Biochemist: How does the starting design sit on its target, the DUF3828 domain-containing protein from Hoeflea?

The target sequence, possibly a single domain, is: MLKHLVFLSALALSSTPAFAGTPSDAVRYFYDHLGAESEFENRGRFTGPALDFLNAADAAWIRDETNCIEFGFAIDAQDFDEAEIARTLKLDETVDGDTAHVVAQFNNFGLSTVVEWMLSQSAAGWQVSDIASDTNDWRVSAMSCK

The starting minibinder, of 76 residues, is: NNIVVEVSEKGGYIYIRVRHPSARILDQVKDLVVEFRDRGPFLIIPSPAPDIVDVLVPADSPAEFVEDFIRAVLSL

Predicted starting complex, target first:
């Protein structure tokens, strides 16, 4: 027992961020788990203005159940066909130093959709700093929640 | 009922904006979208305010489909 615990401690010394992988891997999580951007346990996947908004949304929910997260950012819609999104998803990644841009393209209820993801690299790995849709003219960094 | 419907076209899509102060009416609009999906592609997209439901269809959708949807909305 103690020998196995020491071995596990040695693995912890090589510690990897909870979200190890590429910028595309970090974005794919939200297509593998639709709605995850609204869940409290996923705040470690965010940084910068996206995290600021989500922290404000969490505080509003805790305060009086005000719901500031009114649609699925990953899907740019209020409902979805999960199998269709999974079948049609394409991710296009561009990396510039410690920042990245991932463009997600997919179909949802027969309509082509594009969502843009901005990411920053930290000791925790690639974290989402912003999400946007040019098609429907929104971005998380421009949202507010009171 | 004071339901206001605005239609516009952008980038190969028809945008249909439904405005009404009643959340119950707007929920009924969303239910209509789900019903109309049997007839063609139809998506509920984000809206800028709680008194608005925005929906999206392909620009090449049959005119009768769009007209029937708007008529159904205005009859709520």
């Amino acid at each position: 027992m103690l020998k196995h615990l020491v071995f596990l401690s040695a693995l912890a010394l090589s510690s990897t961020p909870a979200f190890a992988g590429t910028p595309s891997d970090a974005v794919r999580y939200f297509y593998d788990h639709l709605g995850a951007e609204s869940e409290f346990e996923n705040r470690g996947r965010f940084t910068g203005p996206a995290l600021d908004f989500l922290n404000a949304a969490d505080a509003a929910w805790i305060r009086d159940e005000t719901n500031c997260i009114e649609f699925g950012f990953a899907i740019d819609a209020q409902d979805f066909d999960e199998a269709e999104i999974a079948r049609t998803l394409k991710l296009d990644e561009t990396v510039d130093g410690d920042t990245a841009h991932v463009v997600a393209q997919f179909n949802n209820f027969g309509l082509s959709t594009v969502v843009e993801w901005m990411l920053s690299q930290s000791a925790a790995g690639w974290q989402v700093s912003d999400i946007a849709s040019d098609t429907n003219d929104w971005r998380v960094s421009a949202m507010s929640c009171k | 009922n004071n339901i206001v419907v605005e239609v516009s076209e952008k980038g190969g899509y028809i945008y249909i904006r439904v405005r009404h102060p009643s959340a119950r009416i707007l929920d009924q609009v969303k239910d209509l979208v789900v019903e109309f999906r049997d007839r063609g592609p139809f998506l509920i997209i984000p809206s800028p305010a709680p008194d608005i439901v925005d929906v999206l269809v392909p620009a090449d959708s049959p005119a009768e489909f769009v007209e029937d949807f708007i008529r159904a909305v205005l009859s709520l």

Structural biologist: The structures are predicted, and every binding change is computed from them rather than measured. The binder's loop from P41 to P46 lies along the target, with I44 pairing backbone to backbone with target Q78. Binder Y13, P41, L43, L56 and P58 gather around target L111. From the binder's first helix, K30 reaches target Q78 and R37 reaches target D79.

Biochemist: What does I44K do in that loop?

Structural biologist: It brings a large predicted loss. Isoleucine rests against target Q78, whereas the lysine variant cannot be placed reliably. Lysine could form the same backbone hydrogen bond, so the branched, nonpolar side chain probably matters.

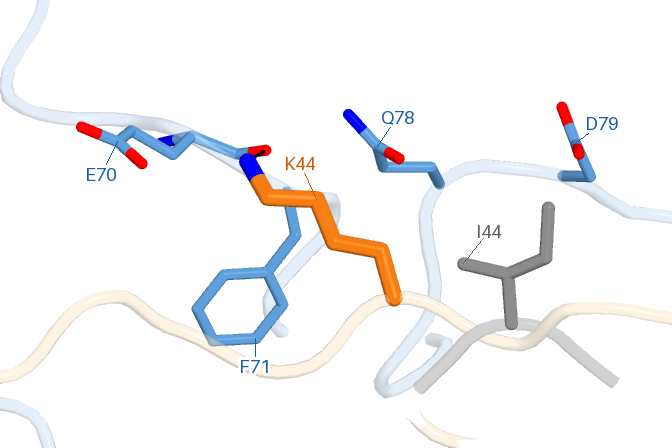
I44K near target E70, F71, Q78 and D79, with the old side chain gray, the new one orange and target residues blue. Each close-up shows one of several predicted models, with close polar atoms joined by dashes; the text goes by what most predictions agree on, which may be fewer bonds.

Biochemist: And L43I, next door?

Structural biologist: That is expected to hurt. Leucine nestles against target A77 and L111; with isoleucine, the binding arrangement becomes uncertain. Both are hydrophobic and equal in size, suggesting that branching nearer the backbone fits poorly.

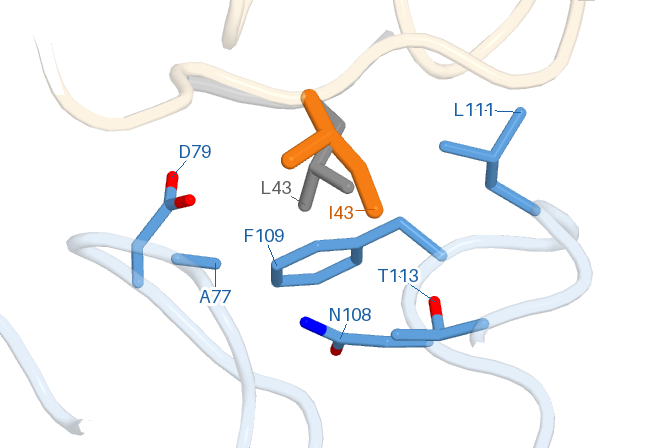
L43I beside target A77, F109 and L111.

Biochemist: What about I45G?

Structural biologist: A large predicted gain makes this variant the parent, the design subsequent replacements build on. Isoleucine's packing against target N136 gives way to a backbone hydrogen bond with target Q78. Binder I44 and P46 add contacts with target D79 and N136 respectively, and binder K10 bonds to the target's T135 backbone. Glycine's small size and flexibility may let the loop settle closer.

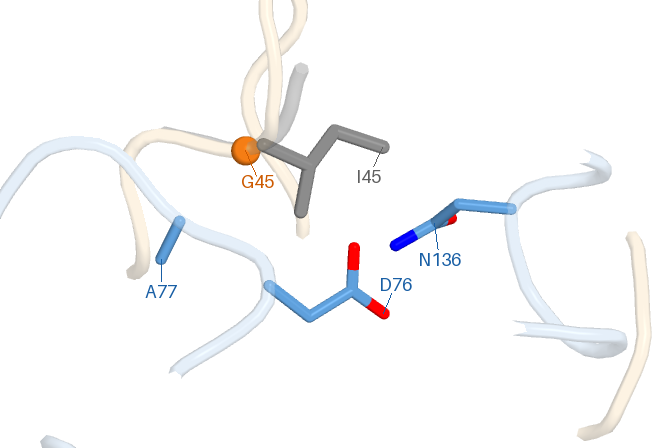
I45G with target D76, A77 and N136.

Biochemist: How does P46K fare on that parent?

Structural biologist: It is predicted to bind far more weakly. Proline lies against target F71, D76 and N136. Lysine keeps the F71 contact and bonds to the N136 backbone, but the new contacts of binder K10 and I44 disappear. Proline's ring may hold the loop in shape.

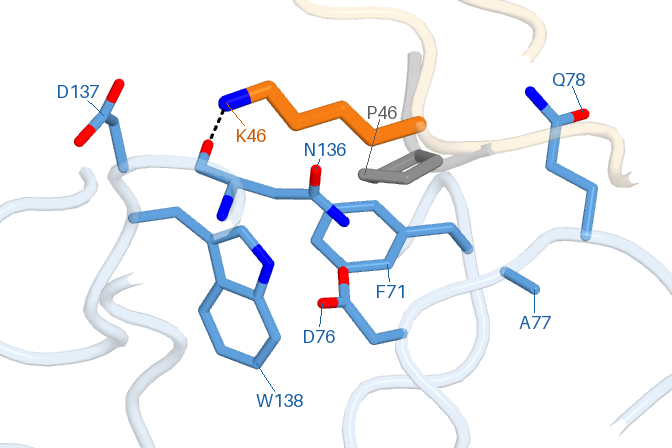
P46K among target F71, D76, N136 and W138.

Biochemist: What happens with Y15Q, on the second strand?

Structural biologist: Predicted binding is essentially unchanged, so tyrosine stays. In this parent it hydrogen-bonds to target N136, while glutamine finds no lasting partner. Binder K10 also lets go of target T135, so both bonds seem dispensable.

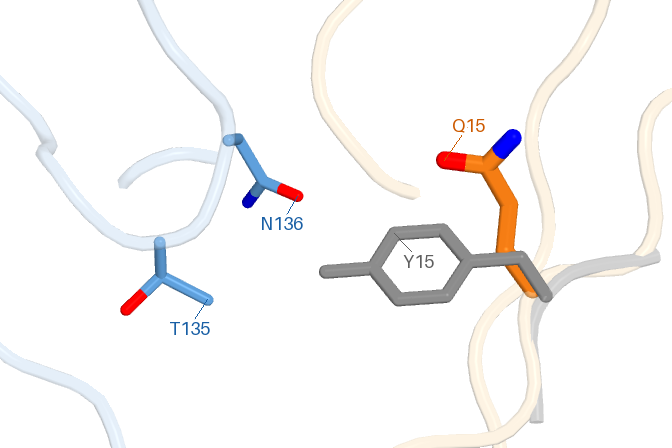
Y15Q near target T135 and N136.

Biochemist: And R37E, in the first helix?

Structural biologist: The calculation strongly disfavors it. Arginine forms a salt bridge with target D79 and leans on target F109. The variant has no dependable placement, plausibly because glutamate puts a negative charge opposite another.

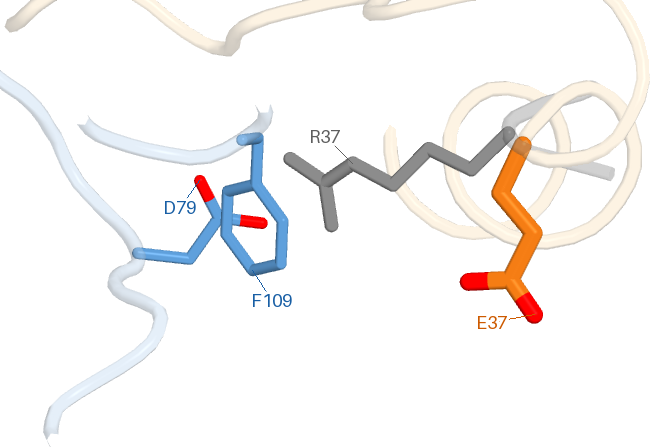
R37E overlaid on the parent's pose, beside target D79 and F109.

Biochemist: What does Y13Q do on the second strand?

Structural biologist: It is predicted to boost binding and is carried forward. Like tyrosine, glutamine contacts target L111 and bonds to the target's S112 backbone. Elsewhere, binder I44 gains a backbone hydrogen bond to target D79, while binder L43 leaves target N108. The benefit may come from that resettling.

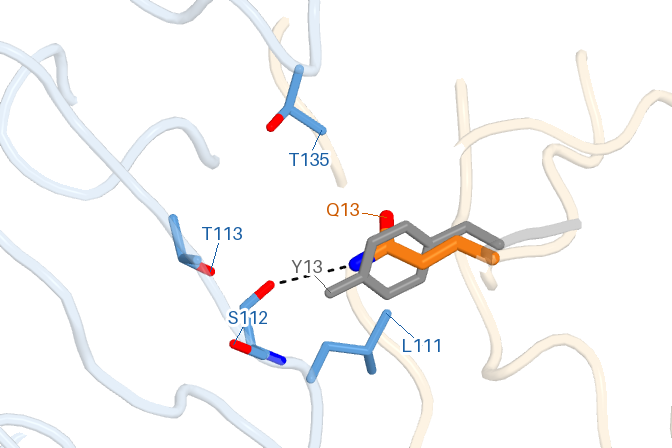
Y13Q with target L111, S112 and T135.

Biochemist: How about Y15R?

Structural biologist: The prediction hardly moves, and the parent stands. Arginine only grazes target N136 and D137, in place of tyrosine's bond to N136. A nearby opposite charge does not guarantee a salt bridge.

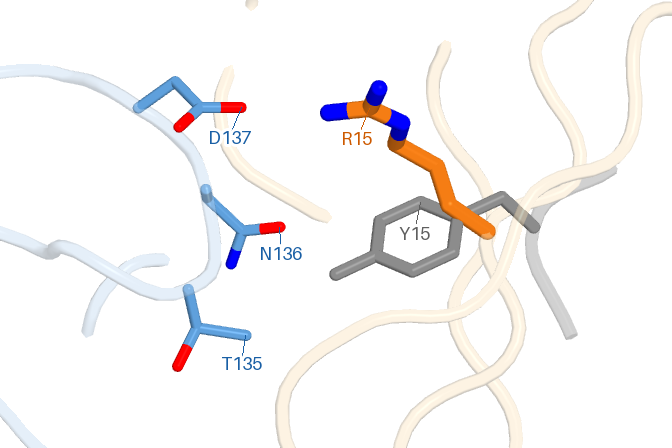
Y15R near target T135, N136 and D137.

Biochemist: And K30T, in the first helix?

Structural biologist: It is predicted to diminish binding. Lysine hydrogen-bonds to target Q78, which threonine is probably too short to reach. Binder P46 also loses contact with target D76.

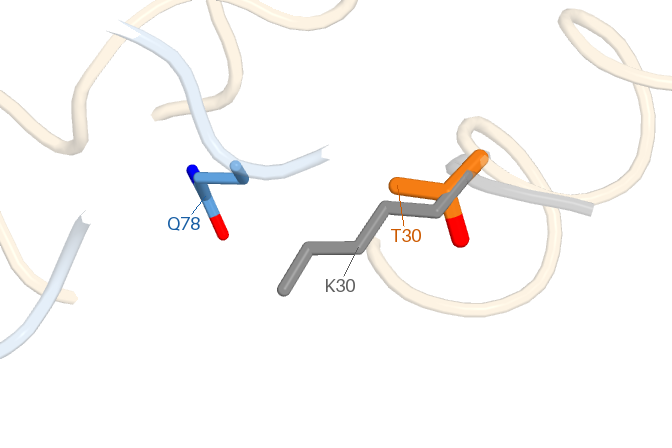
K30T opposite target Q78.

Biochemist: What does I44K do on the present parent?

Structural biologist: Again, it is expected to hurt badly. Isoleucine now packs against target Q78 and D79, with backbone bonds to both. Lysine leaves the complex poorly defined, so even an acidic neighbor apparently cannot compensate for replacing isoleucine.

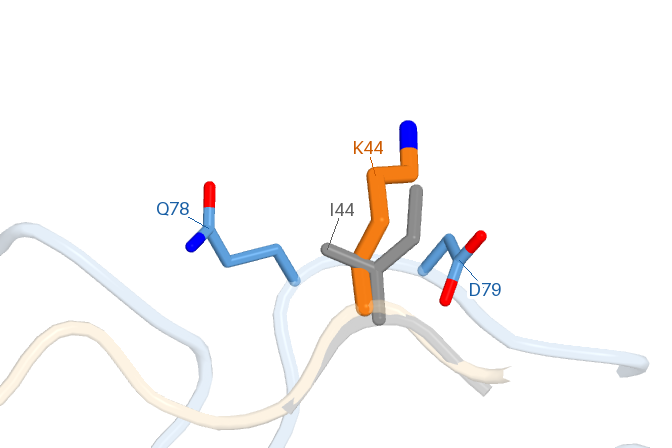
I44K beside target Q78 and D79.

Biochemist: What about V57M, on the third strand?

Structural biologist: It comes out about level in the calculation and is not kept. Either side chain merely brushes target L111, and the contacts that shift elsewhere have no evident net effect.

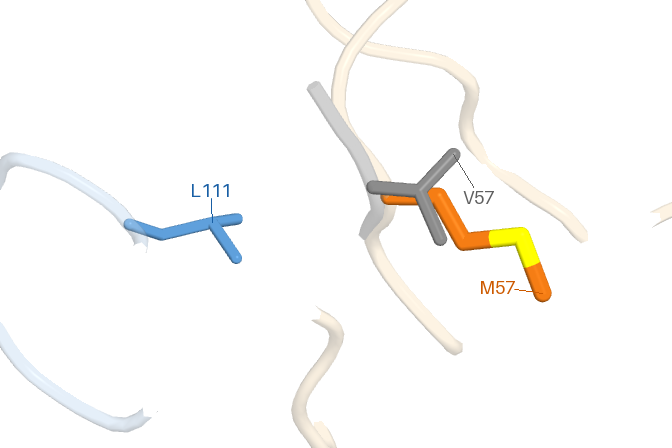
V57M near target L111.

Biochemist: And S75A, in the binder's second helix?

Structural biologist: No real change is predicted, so serine remains. Neither residue engages the target consistently.

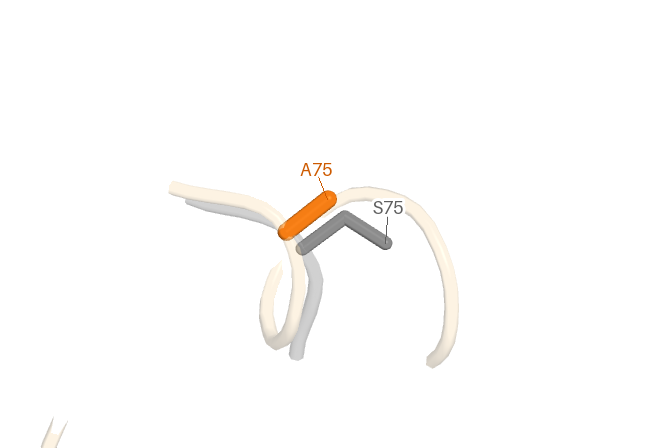
S75A, with no target residue close enough to draw.

Biochemist: How does Y15L compare?

Structural biologist: It is predicted to bind much like the parent, which is retained. Leucine gives up the bond to target N136 and makes no steady contact of its own, further evidence that this bond contributes little.

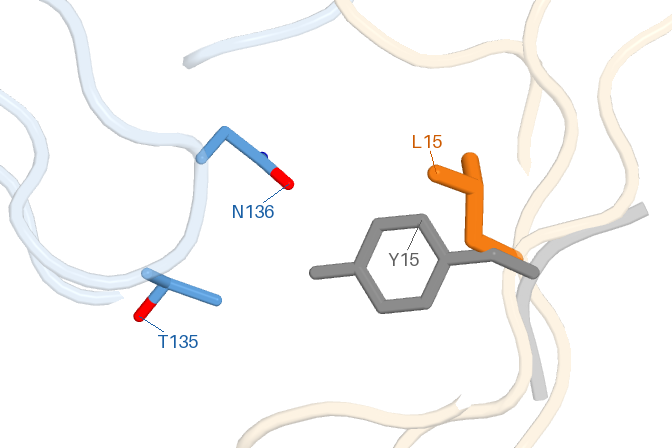
Y15L near target T135 and N136.

Biochemist: What follows from P58V, on the third strand?

Structural biologist: A predicted loss. Proline and valine both sit against target L111, so the contacts do not explain it. Proline's restraint on the backbone might matter.

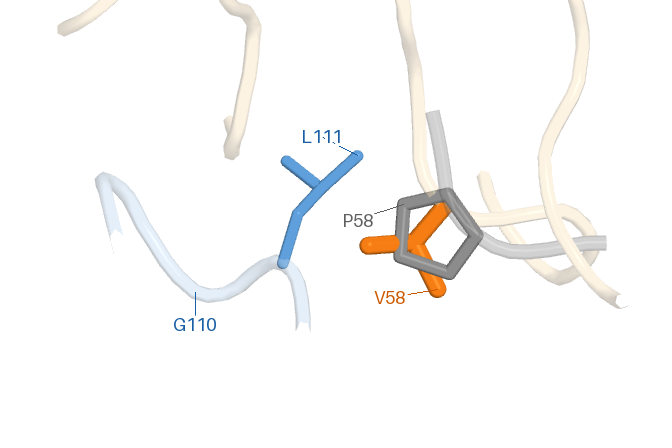
P58V beside target G110 and L111.

Biochemist: And P41L, in the loop?

Structural biologist: The calculation disfavors it. Proline rests on target G110, whereas leucine meets target F109 instead. A compact ring may suit the close approach to glycine better than a longer hydrophobic side chain.

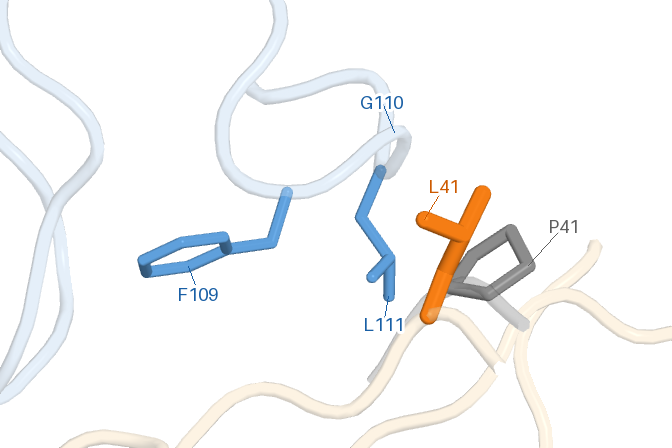
P41L with target F109, G110 and L111.

Biochemist: What does P46Y do?

Structural biologist: It is predicted to diminish binding sharply. Proline now fits among target F71, D76, N136 and W138, and no convincing arrangement emerges with tyrosine. Together with the lysine variant, this suggests a need for something small and rigid, even among aromatic neighbors.

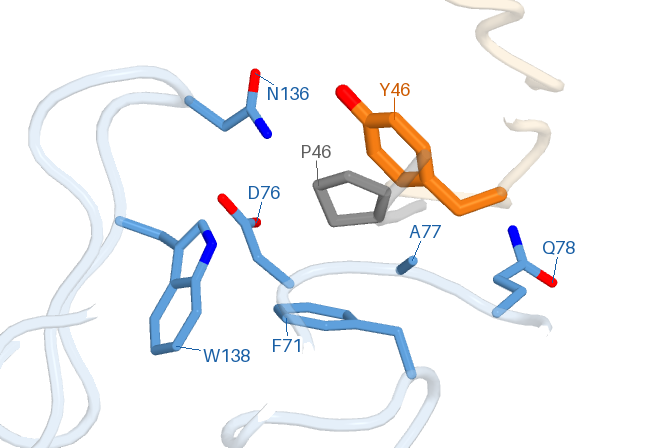
P46Y overlaid on the parent's pose, among target F71, D76, N136 and W138.

Biochemist: How about F42I, in the same loop?

Structural biologist: This variant is predicted to bind more tightly and becomes the parent. Phenylalanine shares a backbone hydrogen bond with target F109, while isoleucine only skims F109 and L111. Binder L43 gains contact with target D79, but the contacts offer no clear explanation.

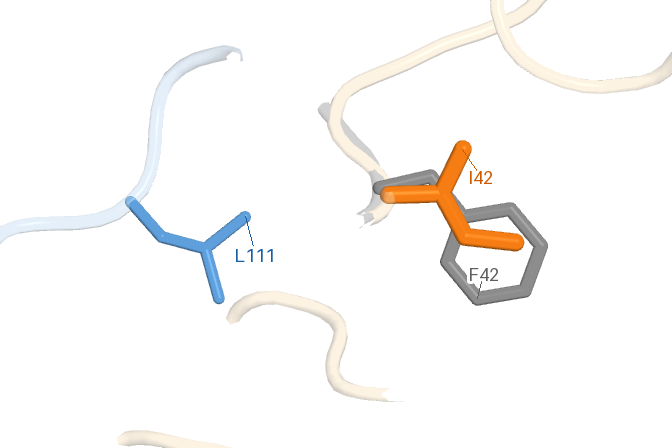
F42I near target L111.

Biochemist: And S75G, in the binder's second helix?

Structural biologist: It is neutral in the calculation and is left behind. Like serine and alanine, glycine has no stable contact with the target here.

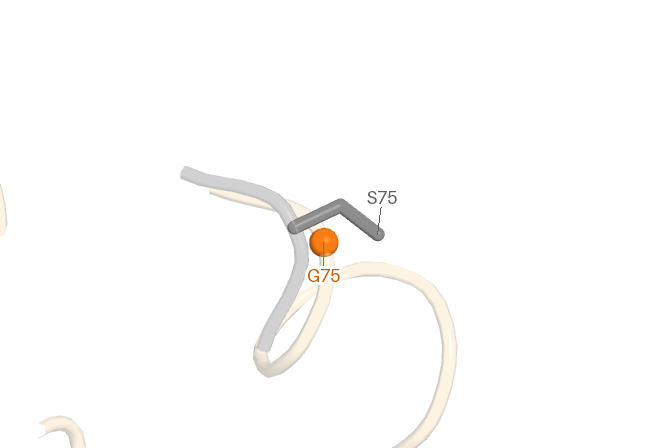
S75G, with no target residue within drawing range.

Biochemist: What does Y15R do on this parent?

Structural biologist: Here it gives a predicted gain and is kept. Arginine trades tyrosine's bond to target N136 for a salt bridge with target D137. Binder K10 adds a salt bridge to target D134 and binder Q13 meets target T135, although binder L43 loses target A77 and D79. Only F42I separates this from the earlier Y15R variant, so that loop replacement may help the positive charges reach this acidic patch.

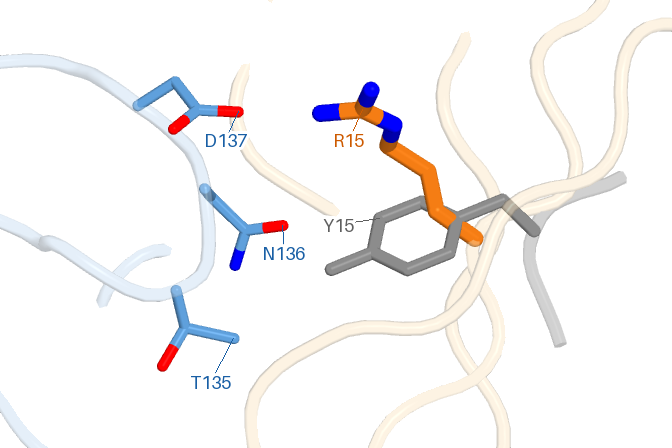
Y15R alongside target T135, N136 and D137.

Biochemist: Which design ranks highest overall?

Structural biologist: The one combining Y13Q, Y15R, F42I and I45G. Its interface is confidently modelled, and it is predicted to bind far more tightly than the start.

Its sequence is: NNIVVEVSEKGGQIRIRVRHPSARILDQVKDLVVEFRDRGPILIGPSPAPDIVDVLVPADSPAEFVEDFIRAVLSL

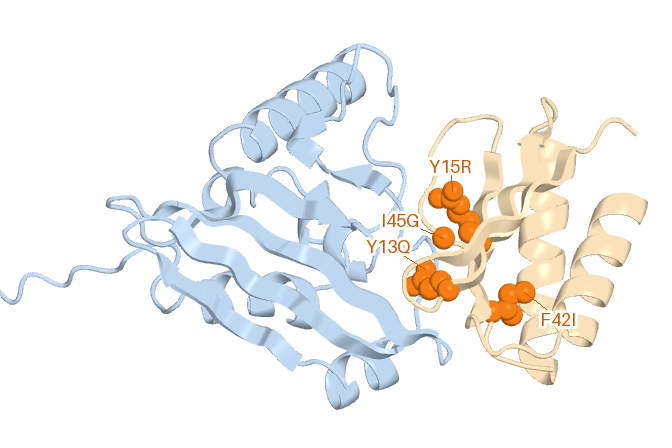
The whole final complex, with the target pale blue, the binder pale orange and side chains that differ from the start as orange spheres.

Biochemist: So what does this target want from a binder?

Structural biologist: The predictions favor a closely fitting loop whose backbone bonds to target Q78 and D79. On the binder, that means leucine at 43, isoleucine at 44, glycine at 45 and compact prolines at 41 and 46. Around target L111, they favor glutamine over tyrosine at binder position 13 and proline over valine at 58.

They also favor long, positive side chains around the loop: binder K30 for target Q78, R37 for target D79 and, once I42 is present, R15 for target D137. Binder positions 57 and 75 seem indifferent to the replacements tried. The predictions argue most strongly against reversing the charge at 37, placing lysine at 44 or putting a large side chain at 46.